The target was pyridoxamine 5'-phosphate oxidase from Embleya: MSEDLVTTRPLARRETLELMAGARVGRVVVSEGALPAVHLVTFAFDGESVVFRAPADSTLAKAAGDAVVAFQADHIDPTTLTGWTGTITGHASRVRAPAAVVRPEHPLSEAGHGQNQAWFSITSELVTGLLVRHTTGSGAPSGQATGAGSAPSSGA

The starting design was a 79-residue minibinder: SRILRAKDPKFTINDPARKKYVILTETPNKLIFLIESDPDPLYALDFDPKNGNITRFFRLDGEEPDIDASDISVEVLDN

The two are predicted to dock like this:
């Protein structure tokens, strides 16, 4: 009867930003010709703004130069289904290269392909975070059935 | 004392009160976790990855932690 559930609860702005600061990879969601497009980036925070780079002639660079975009990062353990997700919606604009201490260091500079990189900033105007949990049952030997709908062959 | 260990395949959180901890984020110098039985407050540990010394312990909601940082240790796990 009981089922294992994946549940969510909202996180406060500060909780969300603190968790997102521990990640290095996220996704920028832009509109390209009236269609949603998702672009993987490495990123860092400059204050509360997300900074990332992209090849200057890329479709991401064209779409993020002066637009409202979304940015998303997460860390959810695929085994326990526990973790968090954070989304920032805000204005993206082209900026000068940030100070070296702010820059994301490695993964995207190798993925960027080109020598002509441009820098972008997303203001954190709307921040939405969710804590994701796998509730009850896991590792609980109490004799209460947690409802995994396993095939009849298991007979539990 | 309690021991919170850096994540690897054998990582476990040791707690004399036997609470279950869930790791939400682990980096070389930061651990963010919750306590499964009271999951609303999220906790953060900042630590020196060279020796595991805790440099900061706080709740992400800004309230005071109800456990003492001196009761928590971080170990670098070896295989």
């Amino acid at each position: 009867m009981s089922e294992d559930l994946v549940t969510t609860r909202p996180l406060a702005r500060r909780e969300t930003l603190e968790l997102m600061a521990g990640a290095r990879v996220g996704r920028v969601v832009v509109s390209e010709g009236a269609l949603p497009a998702v672009h993987l980036v490495t990123f860092a925070f400059d204050g509360e703004s997300v900074v990332f780079r992209a090849p200057a002639d890329s479709t991401l660079a064209k779409a993020a130069g002066d637009a409202v975009v979304a940015f998303q990062a997460d860390h959810i353990d695929p085994t326990t289904l526990t973790g968090w997700t954070g989304t920032i919606t805000g204005h993206a604009s082209r900026v000068r290269a940030p100070a070296a201490v702010v820059r994301p260091e490695h993964p995207l500079s190798e993925a960027g392909h080109g020598q002509n990189q441009a820098w972008f900033s997303i203001t954190s105007e709307l921040v939405t975070g969710l804590l994701v949990r796998h509730t009850t049952g896991s590792g609980a030997p109490s004799g209460q059935a947690t409802g995994a709908g396993s095939a009849p062959s298991s007979g539990a | 004392s309690r021991i919170l260990r850096a994540k690897d395949p054998k990582f476990t959180i040791n707690d004399p009160a036997r609470k279950k901890y869930v790791i939400l984020t682990e980096t070389p110098n930061k651990l963010i976790f919750l306590i499964e039985s009271d999951p609303d407050p999220l906790y953060a540990l900042d630590f020196d990855p060279k020796n595991g010394n805790i440099t900061r312990f706080f709740r992400l909601d800004g309230e005071e932690p109800d456990i003492d940082a001196s009761d928590i240790s971080v170990e670098v796990l070896d295989n």

The site combined a target helix bearing R14, E15, E18, L19 and G22 with nearby strands and loops carrying R9, T82, G83, W84, L131 and R133. It offered nonpolar surface at L19 and L131, with acidic and basic side chains close by. At the start, binder L24 and L34 lay against target L131, binder T27, K30, I32 and L60 met the helix, and binder P39 and D40 engaged target R9.

All structures and binding effects described here were computed, not measured, and remain predictions however plausible. Each trial altered the current lead, meaning the best binder up to that point, and was compared with it.

## Trial 1: T25→E and K30→H

Binder T25, in strand 2, grazed target L19 and W84, while binder K30, in strand 3, formed a salt bridge with target E18. Introduced into the starting design, T25→E and K30→H produced no net change in predicted binding, and neither was kept.

The binder settled differently, with E25 against target L19 and G22 and hydrogen-bonded to the G22 backbone. Binder H30 only brushed target E18, so a gain at one position may have offset the lost salt bridge at the other.

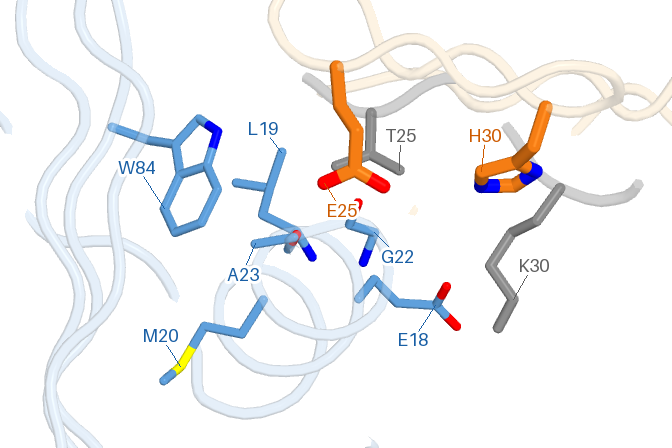
T25→E and K30→H near target E18, L19, G22 and W84, with old side chains gray, new ones orange and target residues blue. The close-ups each come from a single predicted structure, whose polar contacts are dashed; a bond that most other predictions lack is treated as absent in the text.

## Trial 2: F11→L

Binder F11, in strand 1, had no lasting contact with the target. The F11→L variant was predicted to be better able to bind, and it became the current lead.

The leucine also stayed clear of the target, although the binder's placement changed. The contacts did not explain the gain; altered packing within the binder was one possibility.

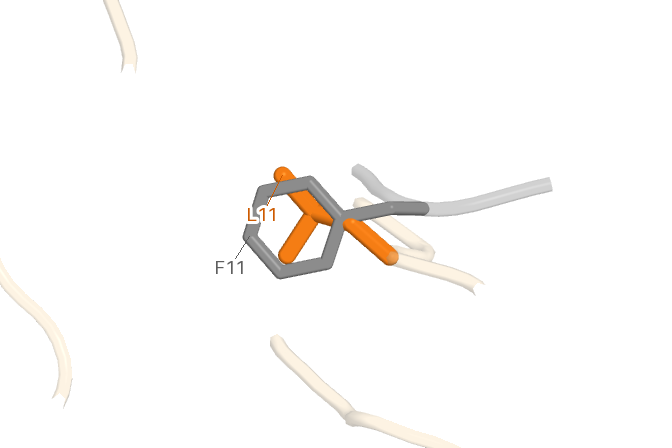
F11→L, with no target residue near enough to draw.

## Trial 3: T12→I

Neighboring binder T12 also sat away from the interface. With T12→I, the binder was expected to bind much like the current lead, so threonine stayed.

The binder moved, but the isoleucine found no partner on the target. Exchanging a hydroxyl for more hydrocarbon apparently mattered little here.

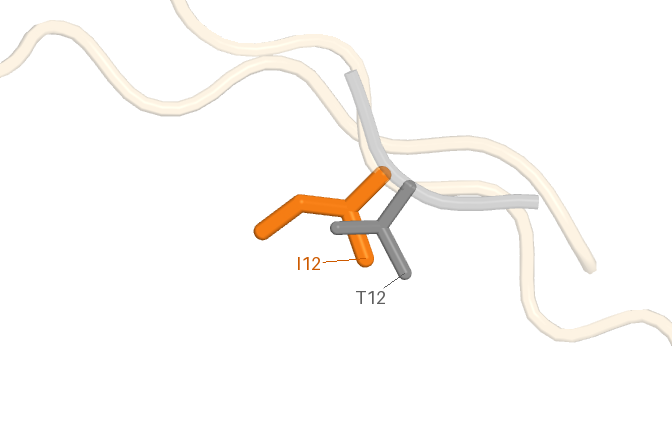
T12→I, with the old binder overlaid on the new pose and no target residue within drawing range.

## Trial 4: L42→Y

Binder L42, in a loop, rested against target E15. Set against the current lead, L42→Y came out far worse in predicted binding and was dropped.

The variant could not be placed reliably on the target, so no new contacts could be read. The aromatic ring may have been a poor fit for the space that leucine filled.

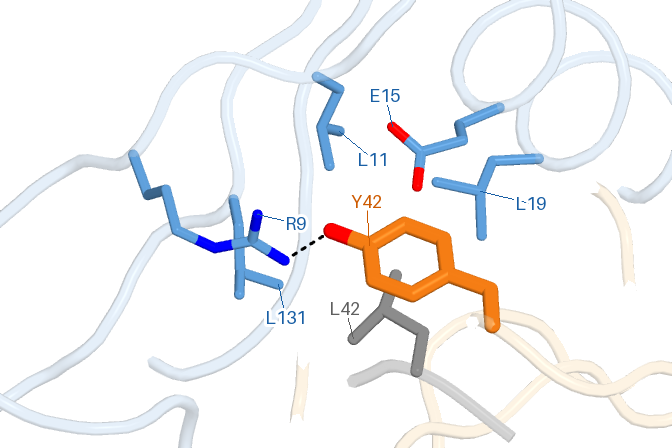
L42→Y among target R9, L11, E15, L19 and L131.

## Trial 5: L42→Q

The same binder leucine beside target E15 was changed to glutamine. For the binder carrying L42→Q, modelled association was strongly disfavored relative to the current lead, and leucine was retained.

Again no dependable arrangement emerged. Glutamine is close to leucine in size, so bulk alone could not account for both results. Together they suggested a need for leucine's branched, nonpolar shape.

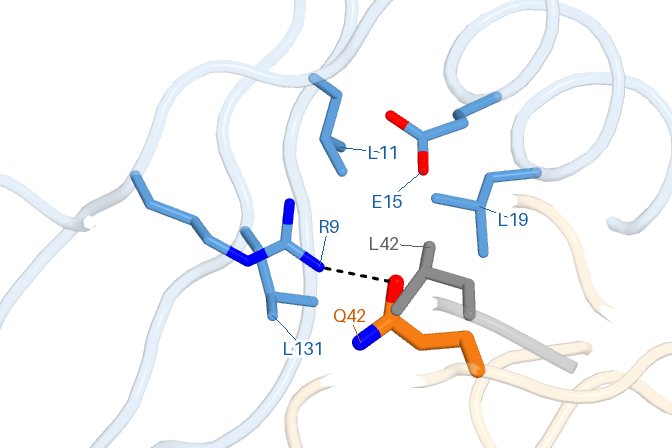
L42→Q among target R9, L11, E15, L19 and L131.

## Trial 6: F58→Y

Binder F58, in strand 5, made only glancing contact with target R14. Introduced into the current lead, F58→Y produced a gain in predicted binding and was carried forward with F11→L.

In the adjusted complex, Y58 hydrogen-bonded to target E18. Tyrosine keeps the ring and adds a hydroxyl that can donate to a carboxylate, which probably explained the gain.

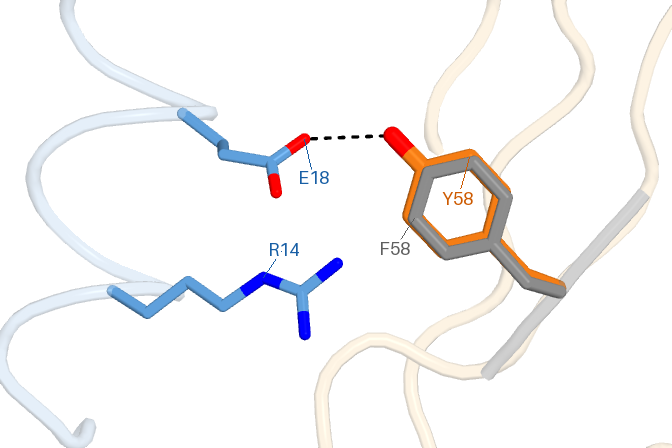
F58→Y beside target R14 and E18, with the old binder overlaid on the new pose.

## Trial 7: D8→S

Binder D8, in strand 1, had no regular partner on the target. The D8→S variant was predicted to be less able to bind and was set aside.

Serine had no such partner either, but the binder moved. Its E36 gained a backbone hydrogen bond with target R133, while its D40 traded a backbone hydrogen bond to target R9 for simple packing and approached target E15. Repulsion between those two acids may have contributed.

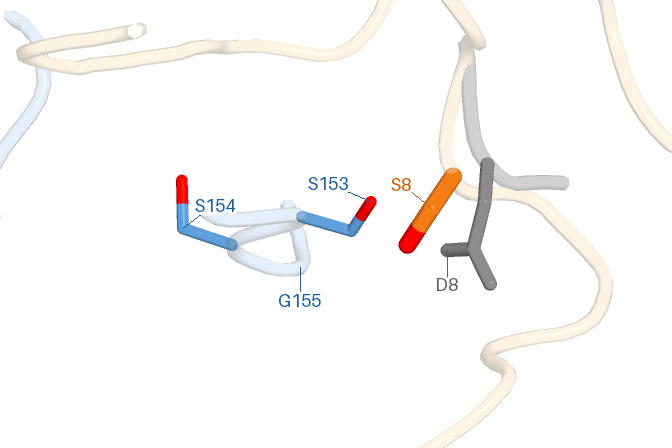
D8→S near target S153, S154 and G155, with the old binder overlaid on the new pose.

## Trial 8: L34→Y

Binder L34, in strand 3, lay against target L131. With L34→Y, the binder was expected to bind more loosely, and the current lead stood.

Tyrosine reached both target L131 and R133, but binder D40 lost its salt bridge and backbone hydrogen bond to target R9, merely resting against it, and drew near target E15. The larger ring seemed to buy extra contact at the cost of charge pairing elsewhere.

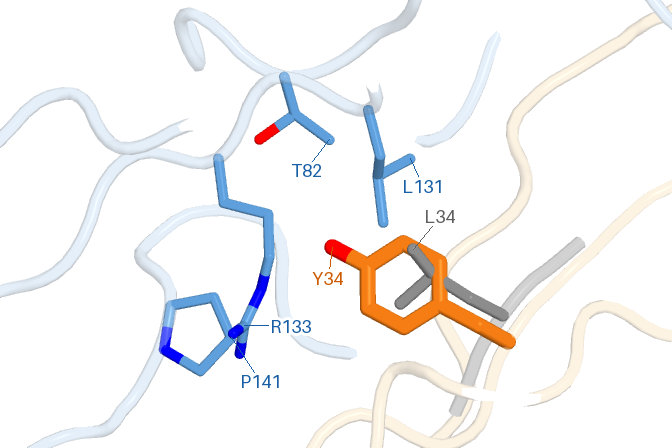
L34→Y near target T82, L131 and R133.

## Trial 9: Y21→F and I54→T

Neither binder Y21, in strand 2, nor I54, in a loop, consistently met the target. Against the current lead, Y21→F with I54→T came out far worse in computed binding, and both were dropped.

The new residues also stayed off the interface. As the binder repositioned, its T25 left target L19 and its E36 gained a backbone hydrogen bond with target R133. A disturbance within the binder was plausible, but this trial could not separate the two mutations.

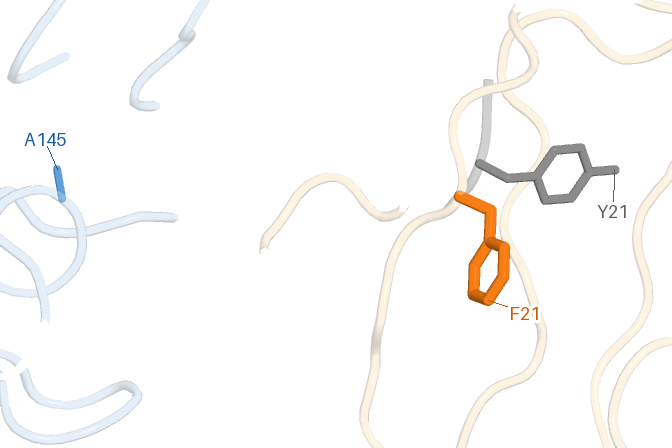
Y21→F near target A145.

## Trial 10: E26→S and I32→Y

Binder E26, in strand 2, skimmed target G22, and binder I32, in strand 3, sat against target E18 and L19. For the binder carrying E26→S and I32→Y, predicted association was disfavored, and the current lead remained.

S26 fell out of contact, whereas Y32 kept both partners. Binder L24 and T25 each lost contact with target L19, perhaps because the ring displaced strand 2, though neither mutation was tested alone.

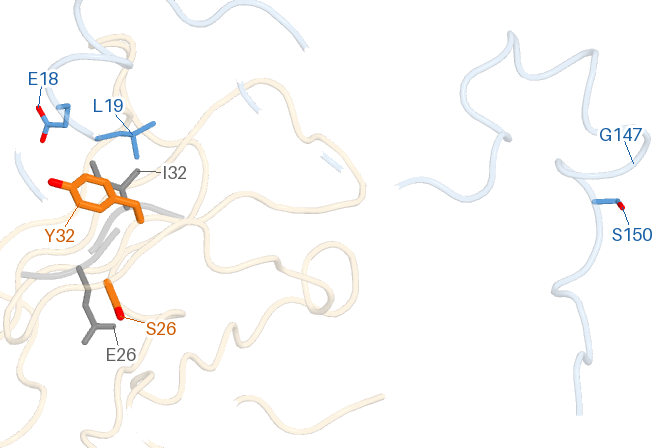
I32→Y and E26→S near target E18 and L19.

## Trial 11: Y21→F

Binder Y21, which lay off the interface, was now mutated alone. Introduced into the current lead, Y21→F produced a loss in predicted binding and was not kept.

Phenylalanine made no stable target contact, and the backbone bond between binder E36 and target R133 reappeared. The tyrosine hydroxyl may have supported the binder's own structure. The loss was smaller than in trial 9, suggesting that I54→T had added to the damage there.

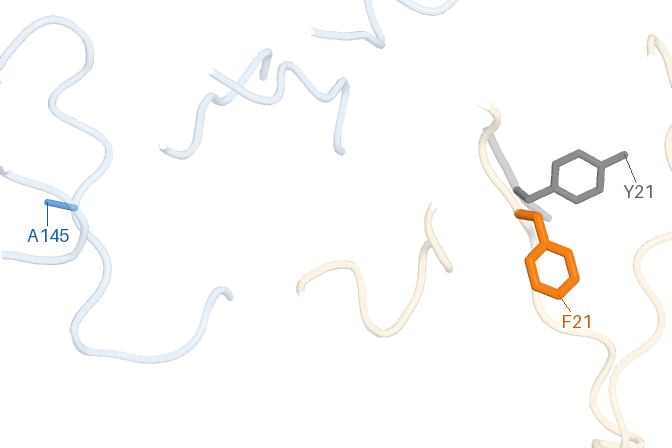
Y21→F with target A145 nearby.

## Trial 12: L60→R

Binder L60, in a loop, leaned on target E15 and E18. The L60→R variant was predicted to be far less able to bind and was discarded.

Arginine formed a salt bridge with target E18 but also approached the positive target R14. Binder K30 and Y58 both lost their bonds to E18, so the newcomer probably displaced useful partners. Elsewhere, binder T25 gained a hydrogen bond to the target L19 backbone and binder R56 moved away from target R14, evidently without compensating.

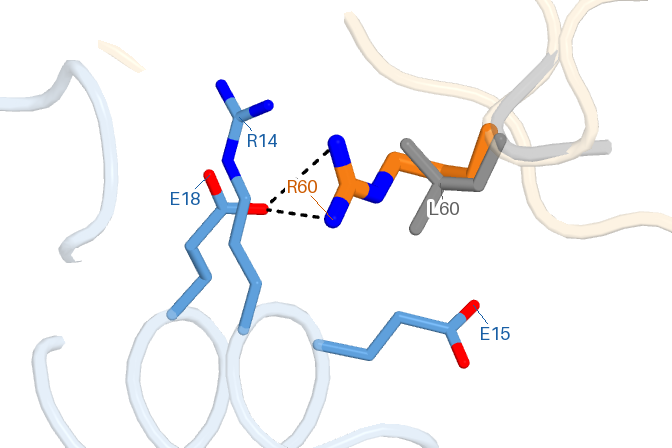
L60→R beside target R14, E15 and E18, with the old binder overlaid on the new pose.

## Trial 13: L24→V

Binder L24, in strand 2, nestled against target L19, G83 and L131 and made a backbone hydrogen bond with target W84. With L24→V, the binder was expected to bind far more loosely, so leucine stayed.

Valine kept G83 and L131 but lost L19 and the hydrogen bond. Binder T25 slid from target L19 to H75 and W84, binder L34 slid from target L131 to R133, and binder I32 left target E18. The shorter side chain apparently could not hold the sheet in place.

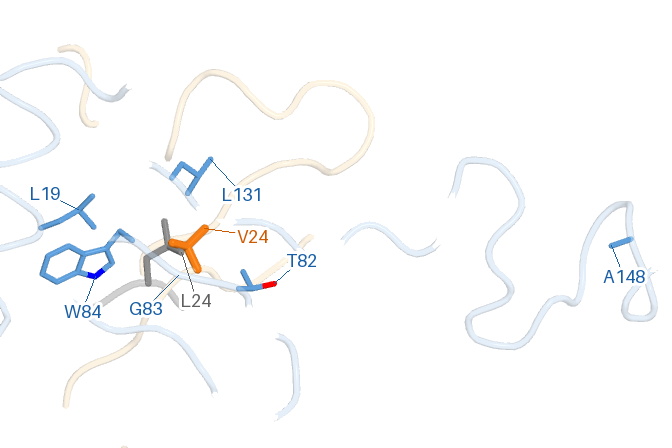
L24→V among target L19, T82, G83, W84 and L131.

## Trial 14: L60→F

Binder L60, against target E15 and E18, was next changed to phenylalanine. Compared with the current lead, L60→F came out worse in predicted binding and was dropped.

The ring kept both partners and added target R14. Binder D40 exchanged its backbone bond to target R9 for packing, while binder E36 gained a backbone bond with target R133. Both replacements at position 60 were larger than leucine, suggesting that extra bulk pushed the binder into a less favorable position.

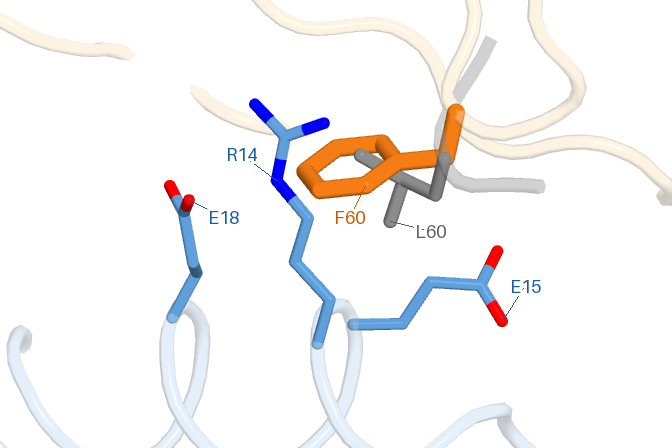
L60→F beside target R14, E15 and E18.

## Trial 15: T12→F and Y21→F

Binder T12 and Y21 both lacked persistent target contacts. For the binder carrying T12→F and Y21→F, modelled association was disfavored relative to the current lead, and neither was adopted.

Neither ring engaged the target, and binder E36 and D40 rearranged as in trial 14. The outcome resembled that of Y21→F alone, so T12→F appeared to offer no rescue.

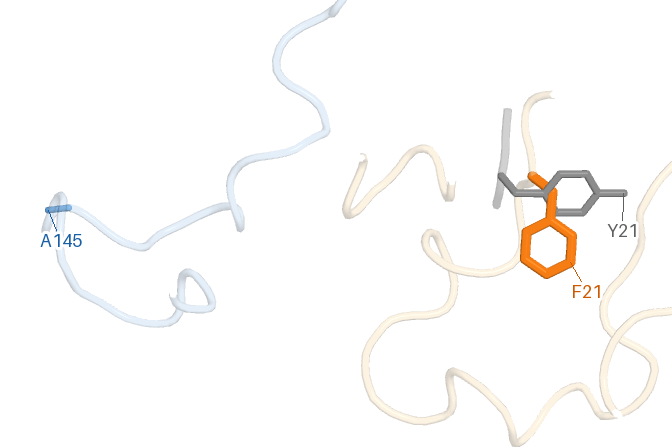
Y21→F shown with target A145.

## Trial 16: D8→S and T25→S

Binder D8 lay off the interface, while T25 rested on target L19. Introduced together into the current lead, D8→S and T25→S produced a gain in predicted binding. Both were carried forward with F11→L and F58→Y.

S8 had no regular target partner, S25 only brushed target L19 and G22, and binder L24 lost contact with L19. The contacts therefore did not explain the gain. Because D8→S alone had fared worse in the same background, T25→S was the likely contributor, either by itself or in combination with S8.

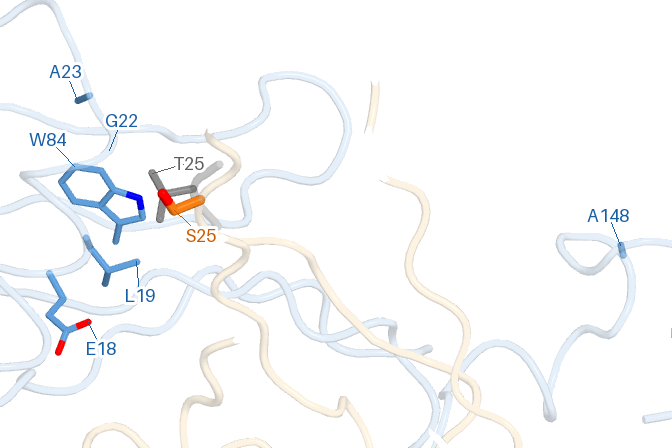
T25→S near target E18, L19, G22 and W84.

## Trial 17: T27→S and P39→E

Binder T27, in strand 2, covered target G22. Binder P39, in a loop, lay against target R133 and made a backbone hydrogen bond with target R9. The variant with T27→S and P39→E was predicted to be less able to bind and was not kept.

S27 lost contact, E39 only grazed R9, and binder D40 lost its salt bridge to that arginine. Removing threonine's methyl group or proline's rigidity could each have been responsible.

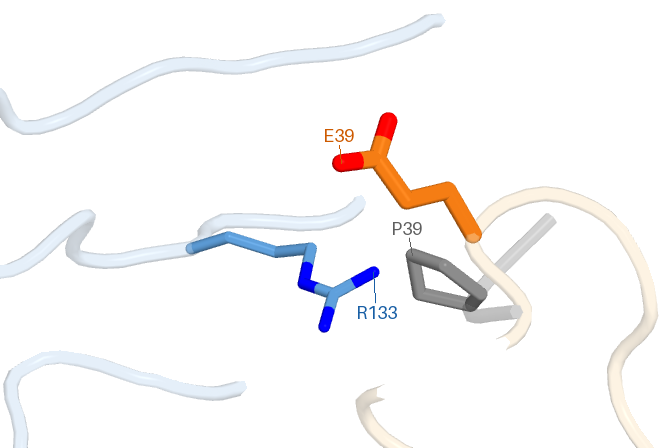
P39→E near target R133, with the old binder overlaid on the new pose.

## Trial 18: V22→M and L34→I

Binder V22, in strand 2, met target T82, and binder L34 met target L131. With V22→M and L34→I, the binder was expected to bind more loosely, and the current lead stood.

Methionine kept T82, but isoleucine, which branches closer to the backbone, no longer held L131. Binder L42 gained contact with target L11 and L19, while binder Y58 lost its bond to target E18. The lost contacts probably outweighed the new ones, though neither mutation was isolated.

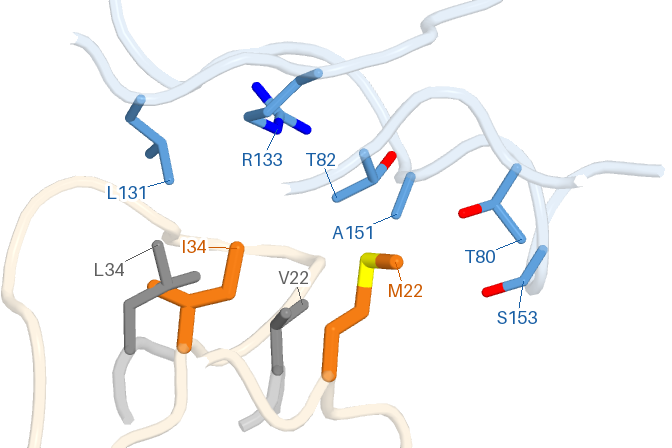
V22→M and L34→I near target T82, L131 and R133.

## Trial 19: K30→R

Binder K30 formed a salt bridge with target E18. Against the current lead, K30→R came out worse in predicted binding, and lysine was retained.

Arginine preserved the bridge, but the binder shifted and its Y58 lost the hydrogen bond to E18. As in trial 12, a broad guanidinium group may have made this glutamate harder to share.

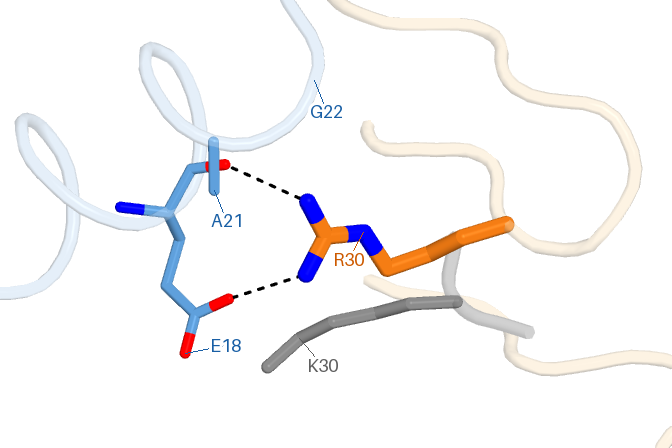
K30→R beside target E18, A21 and G22.

## The final design and what the target favored

The best design came from trial 16 and carried D8→S, F11→L, T25→S and F58→Y. Its interface was modelled with confidence, and its predicted binding was far better than that of the start.

Final sequence: SRILRAKSPKLTINDPARKKYVILSETPNKLIFLIESDPDPLYALDFDPKNGNITRFYRLDGEEPDIDASDISVEVLDN

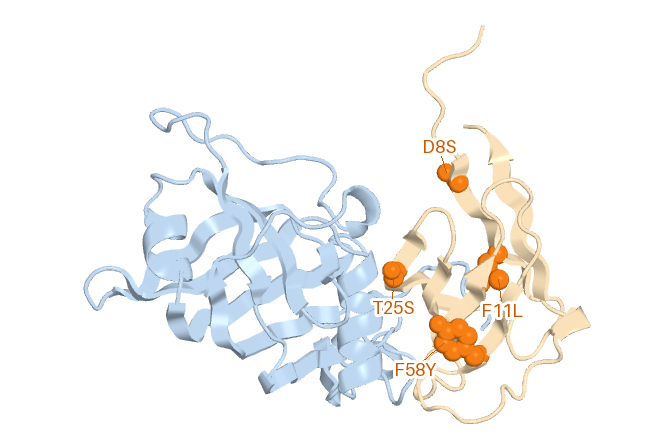
The final complex, with the target pale blue, the binder pale orange and side chains that differ from the start as orange spheres.

The predictions favored medium-sized nonpolar side chains across the interface. Binder L24 met target G83 and L131 and bonded through its backbone to target W84, binder L34 covered target L131, and binder L42 and L60 lay along the target helix. Every variant that replaced one of these leucines fared worse. Binder V22, T27 and I32 completed the packing, though they were changed only in paired mutations.

Among polar contacts, the predictions favored binder K30 and Y58 sharing target E18, and binder P39 and D40 holding target R9. They also favored leucine at binder position 11, tyrosine at 21 and serines together at 8 and 25, for reasons the contacts left unclear. They disfavored arginine at binder positions 30 and 60, aromatic rings in place of the leucines at 34, 42 and 60, glutamine at 42 and the shorter valine at 24. An added contact tended to help predicted binding only when the existing bonds to target E18 and R9 survived.